Replacements at the interface between a minibinder and a CARD domain-containing protein

The target is a CARD domain-containing protein from Hyloidea, and the chain shown may be one domain of it.

Target sequence: MGNKARGELKGFRLQLVERCSEPLIKGLIDELIDEKILSDAEMETIIQGNALRADKCRLLIDIVIGKGDKSCNKLLQKIREKDPALSEDLGITDNPKNNNNSTLDLIGSSEPQSFFMA

Starting binder, 86 residues: SKEAEELLKRFLKRNEEAREIFREMYEALRKGEDPLDEPLADRFWDAVEGEGPDGAKINTALILLVYKFKNSGDLEGFREFIRSVE

Modelled complex:
């Protein structure tokens, strides 16, 4: 029960690293600091320790995964809130009740089970 | 932090399975693979789960250390760290 969000985030990691924009990464960091999931020191390491956007994203995700399932669920929630289009493209949804308008194409193209095969 | 790194060192010294996972992370990095790939990161997370709240600190310290070695390219420093906890 306590590993569902962690497993989901791990499954989306590769595509998030590929697709997350710099503004989204910074916005997510700000949100997670407000939630006390990230410290200012961790933010500095993510932003100042990594020149490449992809490396910033990798480190952000990996730190959150290492903090546990509750933190992973919060990160996924914030991604859905801040970038709904990306979330739909990747299939980052909280459950079927929230996607009743997009059940046609986006559910069919979202492949949460695909990280399951990697 | 220095406190989190010391916590990580103590954990690795007392947990042979965690040391083996850490060595496998080194080998992945040396091969140009992701040292925090799902099998290794998941196994390490399981190893620290019994540490309660300290487990998150230990796991974060591991992640930061692995990225430090990855970003600097300091494979020899990584090997030295492994030796220091054996």
């Amino acid at each position: 029960m306590g590993n569902k969000a962690r497993g989901e985030l791990k499954g989306f990691r590769l595509q998030l690293v590929e697709r997350c924009s710099e503004p989204l990464i910074k916005g997510l960091i700000d949100e997670l600091i407000d939630e006390k999931i990230l410290s200012d020191a961790e933010m500095e390491t993510i932003i100042q320790g990594n020149a490449l956007r992809a490396d910033k994203c990798r480190l952000l995700i990996d730190i959150v995964i290492g903090k546990g399932d509750k933190s992973c669920n919060k990160l996924l929630q914030k991604i859905r809130e801040k970038d709904p289009a990306l979330s739909e493209d990747l299939g980052i949804t909280d459950n079927p009740k929230n996607n009743n308008n997009s059940t046609l194409d986006l559910i069919g193209s979202s492949e949460p089970q695909s990280f399951f095969m990697a | 932090s220095k406190e989190a790194e010391e916590l990580l060192k103590r954990f690795l010294k007392r947990n042979e399975e965690a040391r083996e996972i850490f060595r496998e992370m080194y080998e992945a990095l040396r091969k140009g693979e992701d040292p925090l790939d799902e099998p290794l990161a998941d196994r390490f997370w399981d190893a620290v789960e019994g540490e309660g709240p300290d487990g998150a600190k230990i796991n974060t310290a591991l992640i930061l250390l692995v990225y430090k070695f990855k970003n600097s390219g300091d494979l020899e420093g990584f090997r030295e760290f492994i030796r220091s906890v054996e």

Every structure and every verdict on binding here is a computer prediction, not a laboratory measurement.

What happens if the starting binder takes L36E/W45F/K70Y, one change in a loop, one in helix 3 and one in helix 4? Predicted affinity stays about level, so the starting design is kept. L36 packs against the target's D62, and E36 has no steady contact, perhaps because two acidic side chains repel. K70 forms a salt bridge with the target's D55, which the uncharged Y70 cannot do. F45 still covers the target's R6, G66 and G68, as W45 did, and the binder's E38 gains a salt bridge with the target's K10. The three changes can't be separated.

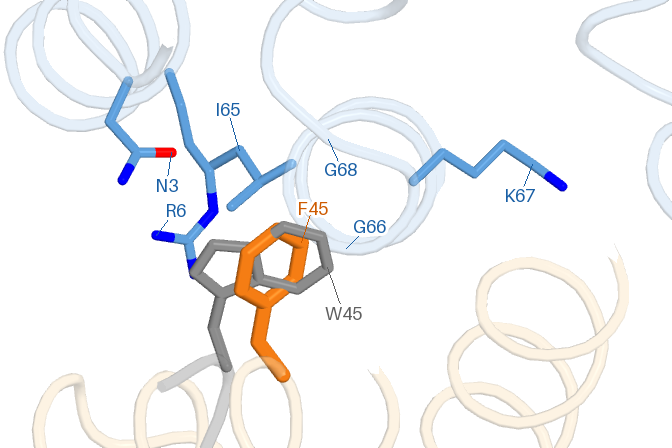
Close-up of W45F with the target's R6, G66 and G68 among the residues drawn; the old side chain is gray, the new one orange and the target's residues blue. In every panel, a dashed line is a polar contact in that particular model; the discussion ignores those that don't recur across predictions.

What if the same two interface positions, in the loop and helix 3, take L36M/W45Y instead? The design ranks far higher, and both replacements are carried forward. M36 makes only light contact with the target's R13 and D62, where L36 packed on D62. Y45 shifts the aromatic contact from R6, G66 and G68 to R6, K10, I65 and G66. The binder's D42 loses its salt bridge with R6. A plausible reason for the gain is the ring at position 45 now meeting the oily I65, though the two changes came together.

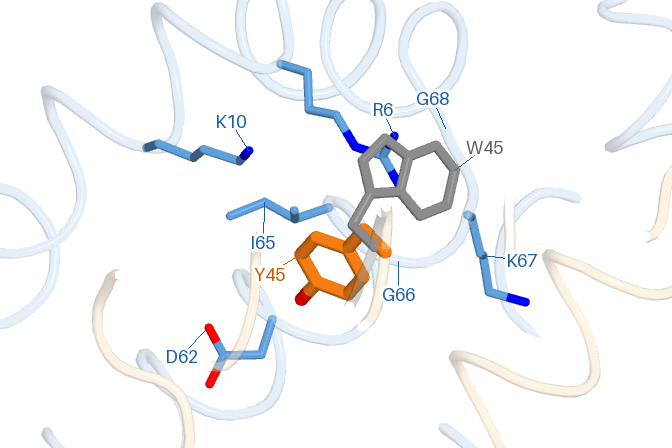
Close-up of W45Y with the target's R6, K10, I65 and G66 among the residues drawn.

How does the best design so far respond to D42A/I63F, in helices 3 and 4? It is expected to be a much weaker binder, and the replacements are dropped. D42 pairs with the target's K10, and A42, with no charge, only grazes it. F63 keeps contact with the target's D62 but loses I63. Elsewhere, the binder's D34 swaps its salt bridge from R13 to R58, E38 gains one with R13, and M36 gains a backbone hydrogen bond to R13. Y45 loses its packing on G66, and N59 its hydrogen bond to the G66 backbone. The lost charge at 42 probably contributes, but the larger ring at 63 is not tested alone.

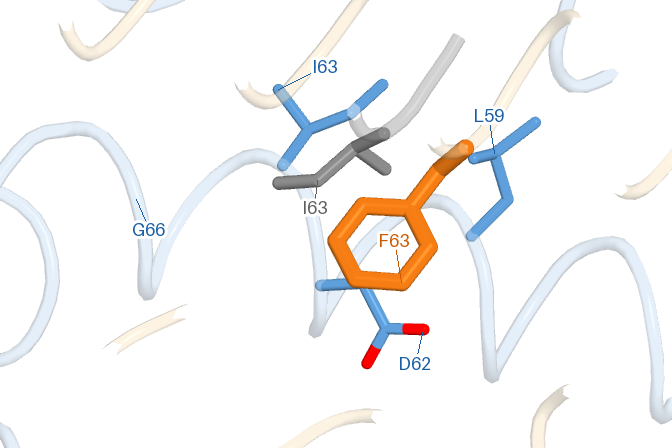
Close-up of I63F with the target's L59, D62, I63 and G66.

Can helix 4 take K57M/N59H? Computed binding goes down sharply, and the best design so far stands. K57 has no steady contact with the target before or after. N59 both packs on the target's G66 and hydrogen-bonds to its backbone, while H59 only packs there. The whole binder also shifts on the target, so the loss can't be pinned on one bond, though the missing hydrogen bond is a reasonable suspect.

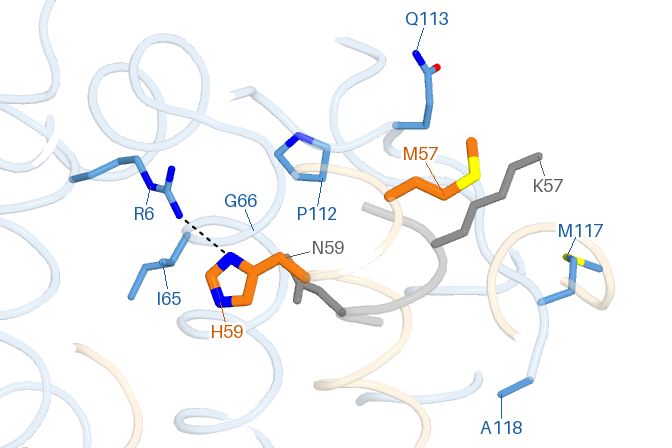
Close-up of N59H and K57M with the target's R6, I65 and G66 among the residues drawn.

And if position 59 takes a smaller polar residue, in M36L/N59S/K68R? Predicted affinity again falls a long way, and nothing is carried forward. S59 still touches the target's G66 but loses the hydrogen bond to its backbone, perhaps because serine is shorter than asparagine. L36, in the loop, touches only D62 lightly, where M36 also reached R13. Position 68, in helix 4, has no steady contact in either form. The binder's E38 gains packing on K10, which evidently does not compensate.

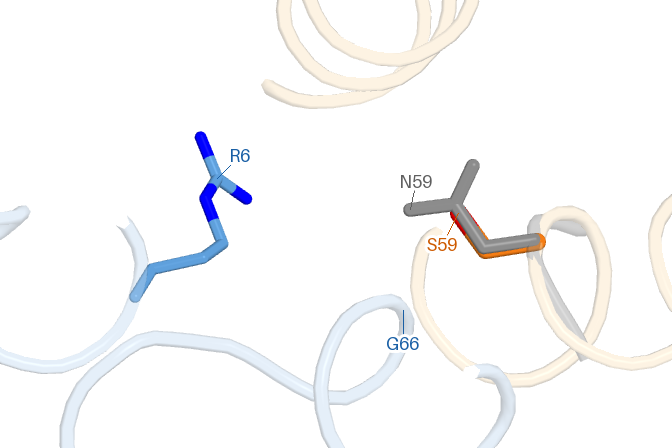
Close-up of N59S with the target's R6 and G66.

What do three modest changes do together: E38D in helix 3 with A56S/L64V in helix 4? The trio is predicted to impair binding, and the best design so far is unchanged. Yet the contacts look richer: D38 gains a salt bridge with the target's K10, S56 a hydrogen bond to K67, and the binder's T60 packs on E42. V64 still packs on T45, as L64 did. The contacts don't explain the drop; the smaller side chain at 64 is one possibility.

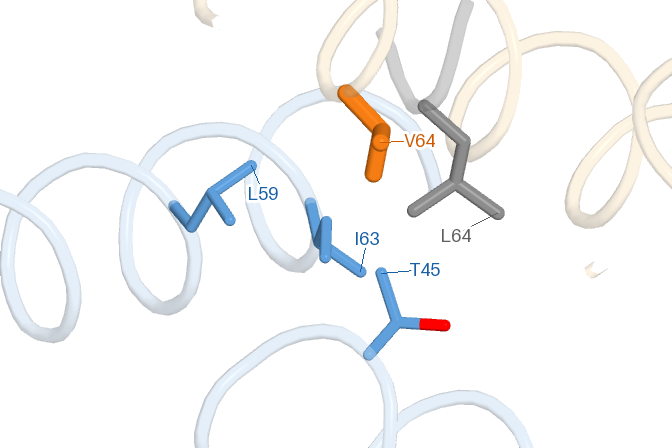
Close-up of L64V with the target's T45, L59 and I63.

Suppose three helix 4 positions change at once, as N59Q/Y67F/N71R. Does the interface hold? The result ranks far lower, and the replacements are set aside. The model no longer places the complex reliably, so the new contacts can't be read. At stake are N59's grip on the target's G66, Y67's packing on R58, L59 and D62 with a hydrogen bond to D62, and N71's hydrogen bonds to N50 and the G49 backbone. F67 lacks the hydroxyl of Y67, which may matter beside D62, but no single change can be blamed.

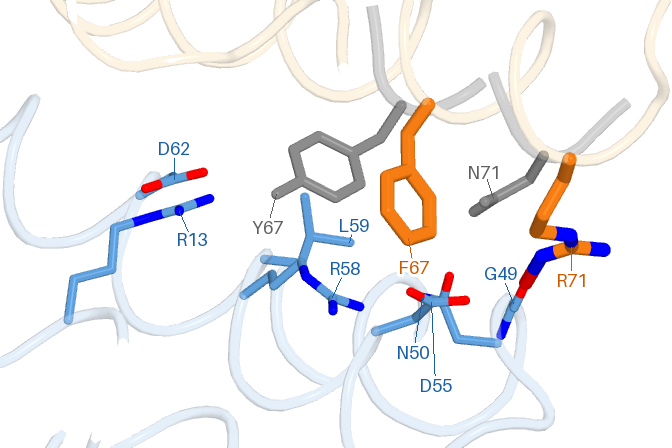
Close-up of Y67F and N71R with the target's G49, N50, R58, L59 and D62 among the residues drawn.

What does Y67E do on its own, at the same helix 4 position? Computed binding drops steeply, and Y67 stays. This time the change is isolated. Y67 packs on the target's R58, L59 and D62 and hydrogen-bonds to D62. Glutamate has no ring, and its negative charge would sit near the negative D62, a likely reason for the loss. The predicted placement is again unreliable, so its actual contacts remain unknown.

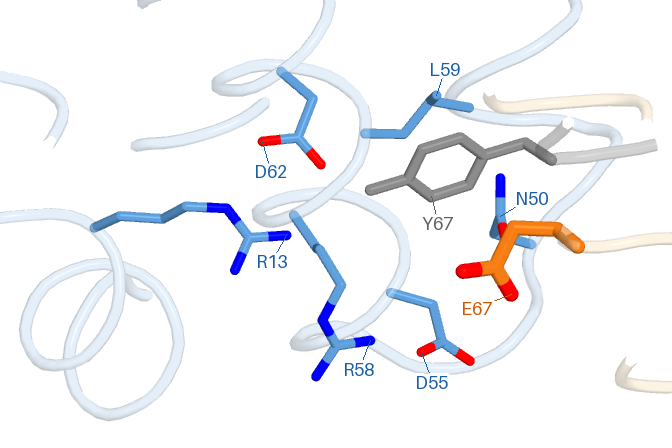
Close-up of Y67E with the target's R58, L59 and D62 among the residues drawn.

What of I63R alone, one turn earlier in helix 4? It is expected to be a far weaker binder, so I63 remains. I63 packs on the target's D62 and I63. Arginine could in principle pair with D62, but it is long and charged where the neighbor is an oily isoleucine, and that mismatch may cost more. Here too the model gives no trustworthy placement to check.

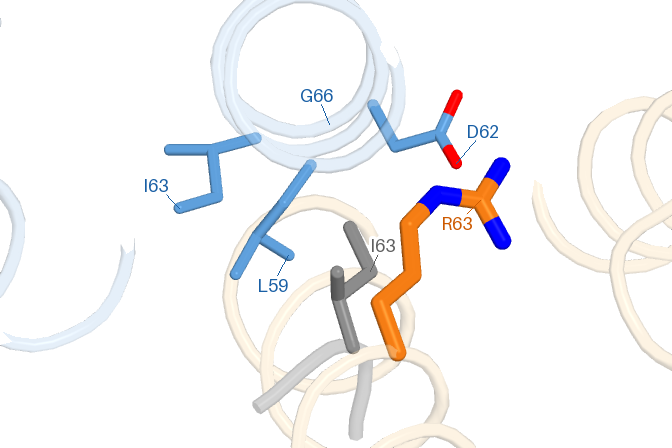
Close-up of I63R with the target's L59, D62, I63 and G66.

What if A41Q in helix 3 joins I63T/Y67H in helix 4? The combination is predicted to improve binding, and all three replacements are carried forward. Q41 packs on the target's I65, where A41 had no steady contact. T63 keeps the packing on D62 and I63. H67 keeps the hydrogen bond to D62 and the packing on R58 and L59. The binder's E38 now packs on and pairs with K10, and D42 regains a salt bridge with R6. In exchange, Y45 loses I65 and N71 loses its bond to the G49 backbone. One reading is that T63 and H67 preserve the essentials while Q41 adds contact, but the shares can't be divided.

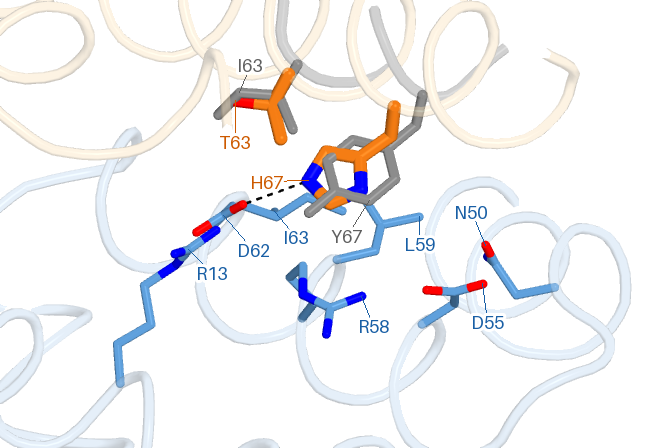
Close-up of Y67H and I63T with the target's R58, L59, D62 and I63 among the residues drawn.

Does the tyrosine in helix 3 need its hydroxyl, or will Y45F do? The phenylalanine version ranks higher, and F45 is carried forward. Y45 packs on the target's R6, G66 and G68; F45 packs on I65 and G66. The less polar ring probably suits the oily I65 better. Around it, the binder's D37 gains a salt bridge with R13, Q41 a hydrogen bond to D62, and D42 a backbone hydrogen bond to R6.

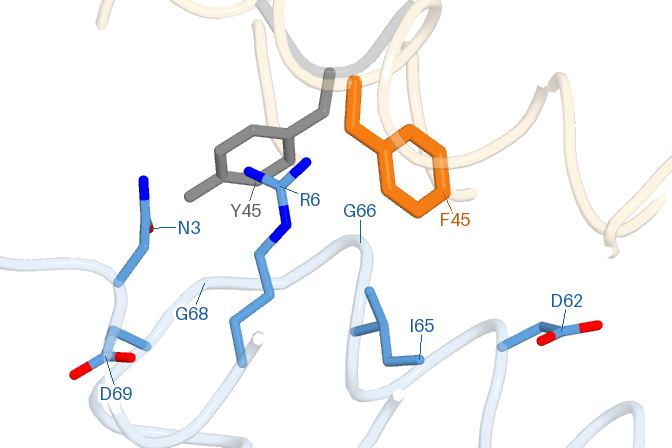
Close-up of Y45F with the target's R6, I65, G66 and G68 among the residues drawn.

Now N71R by itself, near the end of helix 4: does a positive charge help beside the target's D55? Predicted affinity falls, and N71 is kept. R71 does pack on D55 and form a salt bridge with it, but N71's hydrogen bond to the target's N50 goes, and so does the salt bridge between the binder's K70 and the same D55. The new charge seems to replace an existing partner rather than add one.

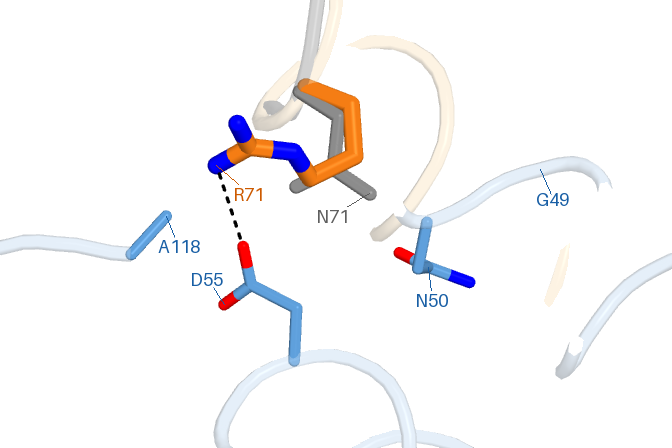
Close-up of N71R with the target's G49, N50 and D55 among the residues drawn.

What follows from E38I in helix 3 together with A56E in helix 4? Computed binding goes up, and both are carried forward. E38 packs on and pairs with the target's K10; I38 gives up the charge but packs on both K10 and R13. A56 only brushes G66 and K67, whereas E56 packs on K67 and forms a salt bridge with it. D37's salt bridge with R13 and D42's backbone hydrogen bond to R6 are lost. Opposite charges at 56 and K67 offer a natural explanation, though I38 may share the credit.

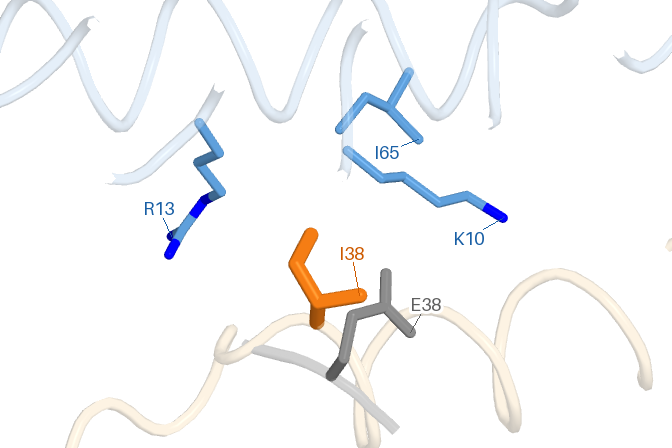
Close-up of E38I with the target's K10, R13 and I65.

Can L64 in helix 4 become acidic, as L64D? The design ranks lower, and L64 stays. L64 packs on the target's T45 and L59, and D64 barely reaches either. A charged side chain is a poor match for L59, which probably accounts for part of the fall. The binder's K70 also loses its salt bridge with D55, and F45 trades I65 for R6 and G68, while M36 gains a backbone hydrogen bond to R13.

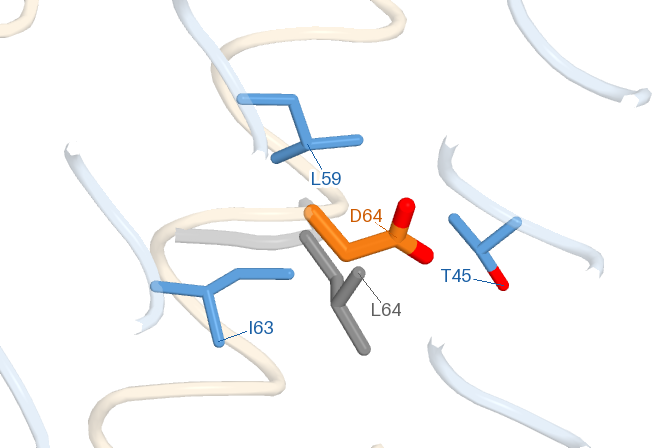
Close-up of L64D with the target's T45, L59 and I63.

How do T63H/K70Q, both in helix 4, fare? Predicted affinity falls heavily, and neither is kept. H63 gains a hydrogen bond to the backbone of the target's D62 but no longer packs on I63. Q70, which has no charge, loses the salt bridge with D55. The binder's M36 leaves D62 and F45 swaps I65 for R6, while N71 picks up packing on D55. The lost charge pair is a likely factor, but the two changes are not separated.

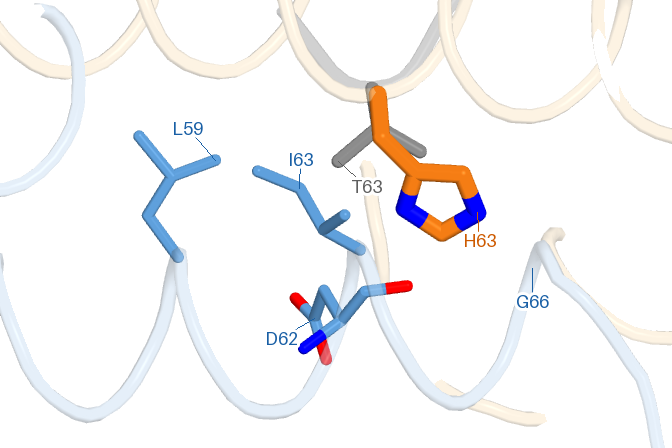
Close-up of T63H with the target's L59, D62, I63 and G66.

And K70P alone? It is predicted to impair binding severely, so K70 remains. K70 pairs with the target's D55 even though the positively charged R58 is close by. P70 makes no steady contact, and proline tends to disrupt a helix, so both the lost charge and a strained helix may be to blame.

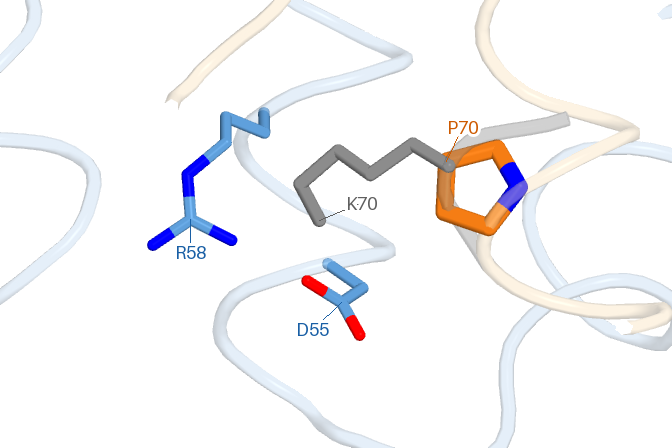
Close-up of K70P with the target's D55 and R58.

What if E56K/L64A changes helix 4 at two contact points? The pair is expected to be a weaker binder, and the best design so far stands. K56 still packs on the target's K67 but, carrying the same charge, has no salt bridge. A64 is small and only skims T45 and L59. The binder's M36 loses D62, I38 loses R13 and F45 loses I65, while F45 gains R6 and G68 and T60 gains E42. Lost charge pairing and lost bulk both fit the result, in unknown proportion.

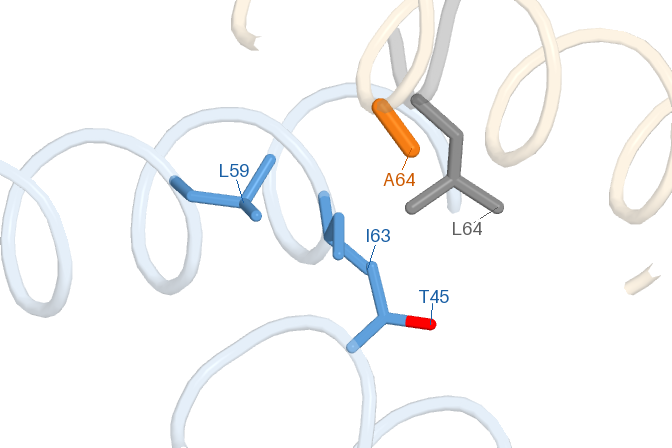
Close-up of L64A with the target's T45, L59 and I63.

Does arginine at 71 behave differently alongside a helix 3 change, as E49Q/N71R? Computed binding is essentially unchanged, so the replacements are not adopted. E49 only grazes the target's R6, and Q49 loses even that. R71 keeps the hydrogen bond to N50, adds one to the G49 backbone and packs on both residues. Against this, the binder's K70 loses D55, N59 loses its packing on G66, and F45 exchanges I65 for R6 and G68. Gains and losses appear to offset each other.

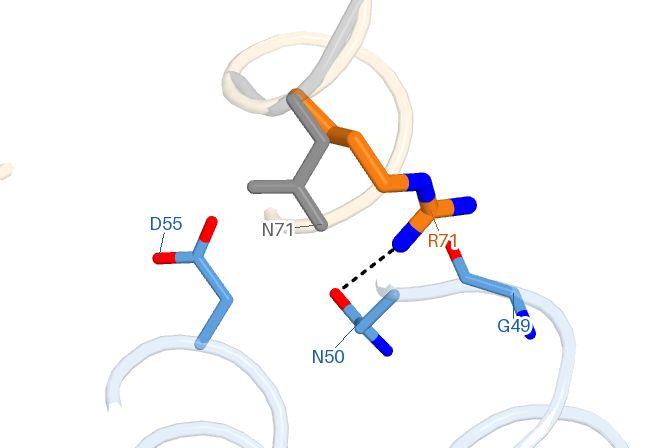
Close-up of N71R with the target's G49, N50 and D55.

What about two arginines, Q41R in helix 3 and N71R in helix 4? Predicted affinity falls far, and both are rejected. R41 makes a salt bridge with the target's D62 but gives up Q41's packing on I65. R71 bonds to the G49 backbone but loses N50, and the binder's K70 loses D55. The binder also shifts on the target, so the fall has no single clear cause.

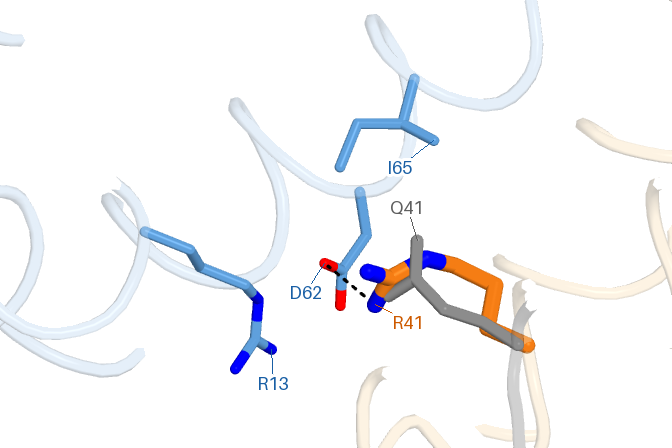
Close-up of Q41R with the target's R13, D62 and I65.

That was the last step. The overall best is the design carrying L36M, E38I, A41Q, W45F, A56E, I63T and Y67H, which is predicted to bind far more strongly than the start.

Final binder: SKEAEELLKRFLKRNEEAREIFREMYEALRKGEDPMDIPLQDRFFDAVEGEGPDGEKINTALTLLVHKFKNSGDLEGFREFIRSVE

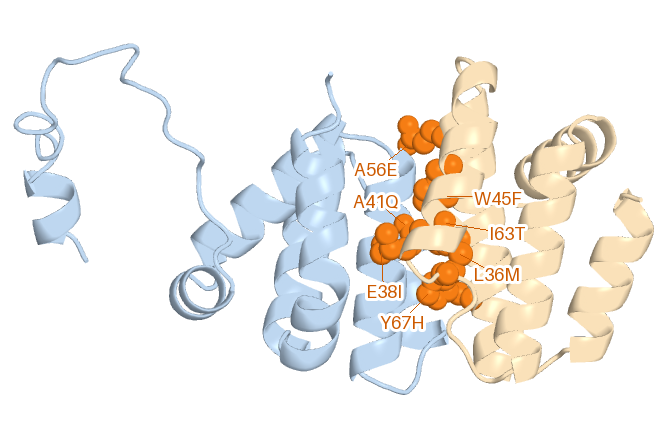
The whole final complex, with the target in pale blue, the binder in pale orange and the side chains that differ from the start as orange spheres.

What, then, does this target want from a binder? The predictions favor an aromatic, weakly polar side chain at 45, against the target's I65 and G66; phenylalanine beats tyrosine there in a direct comparison. Position 64 wants an oily side chain with leucine's bulk near T45 and L59: aspartate alone does worse, and valine and alanine do worse in company. Position 67 favors a ring that can also hydrogen-bond to D62, as tyrosine and histidine do; glutamate is heavily penalized. Position 63 suits a compact side chain such as isoleucine or threonine, and arginine is to be avoided.

Charge should be matched to its neighbor. K70 faces D55, and proline there is very costly, although tyrosine came at no clear cost in mixed company. An acid at 56 suits K67, and one at 42 suits K10, though neither was tested alone. Asparagine at 59 looks worth keeping for its hydrogen bond to the G66 backbone, since histidine, serine and glutamine all appear in much weaker combinations. At 71, arginine never ranks higher than asparagine. Methionine at 36, isoleucine at 38 and glutamine at 41 arrived only within successful combinations, so their own worth remains open.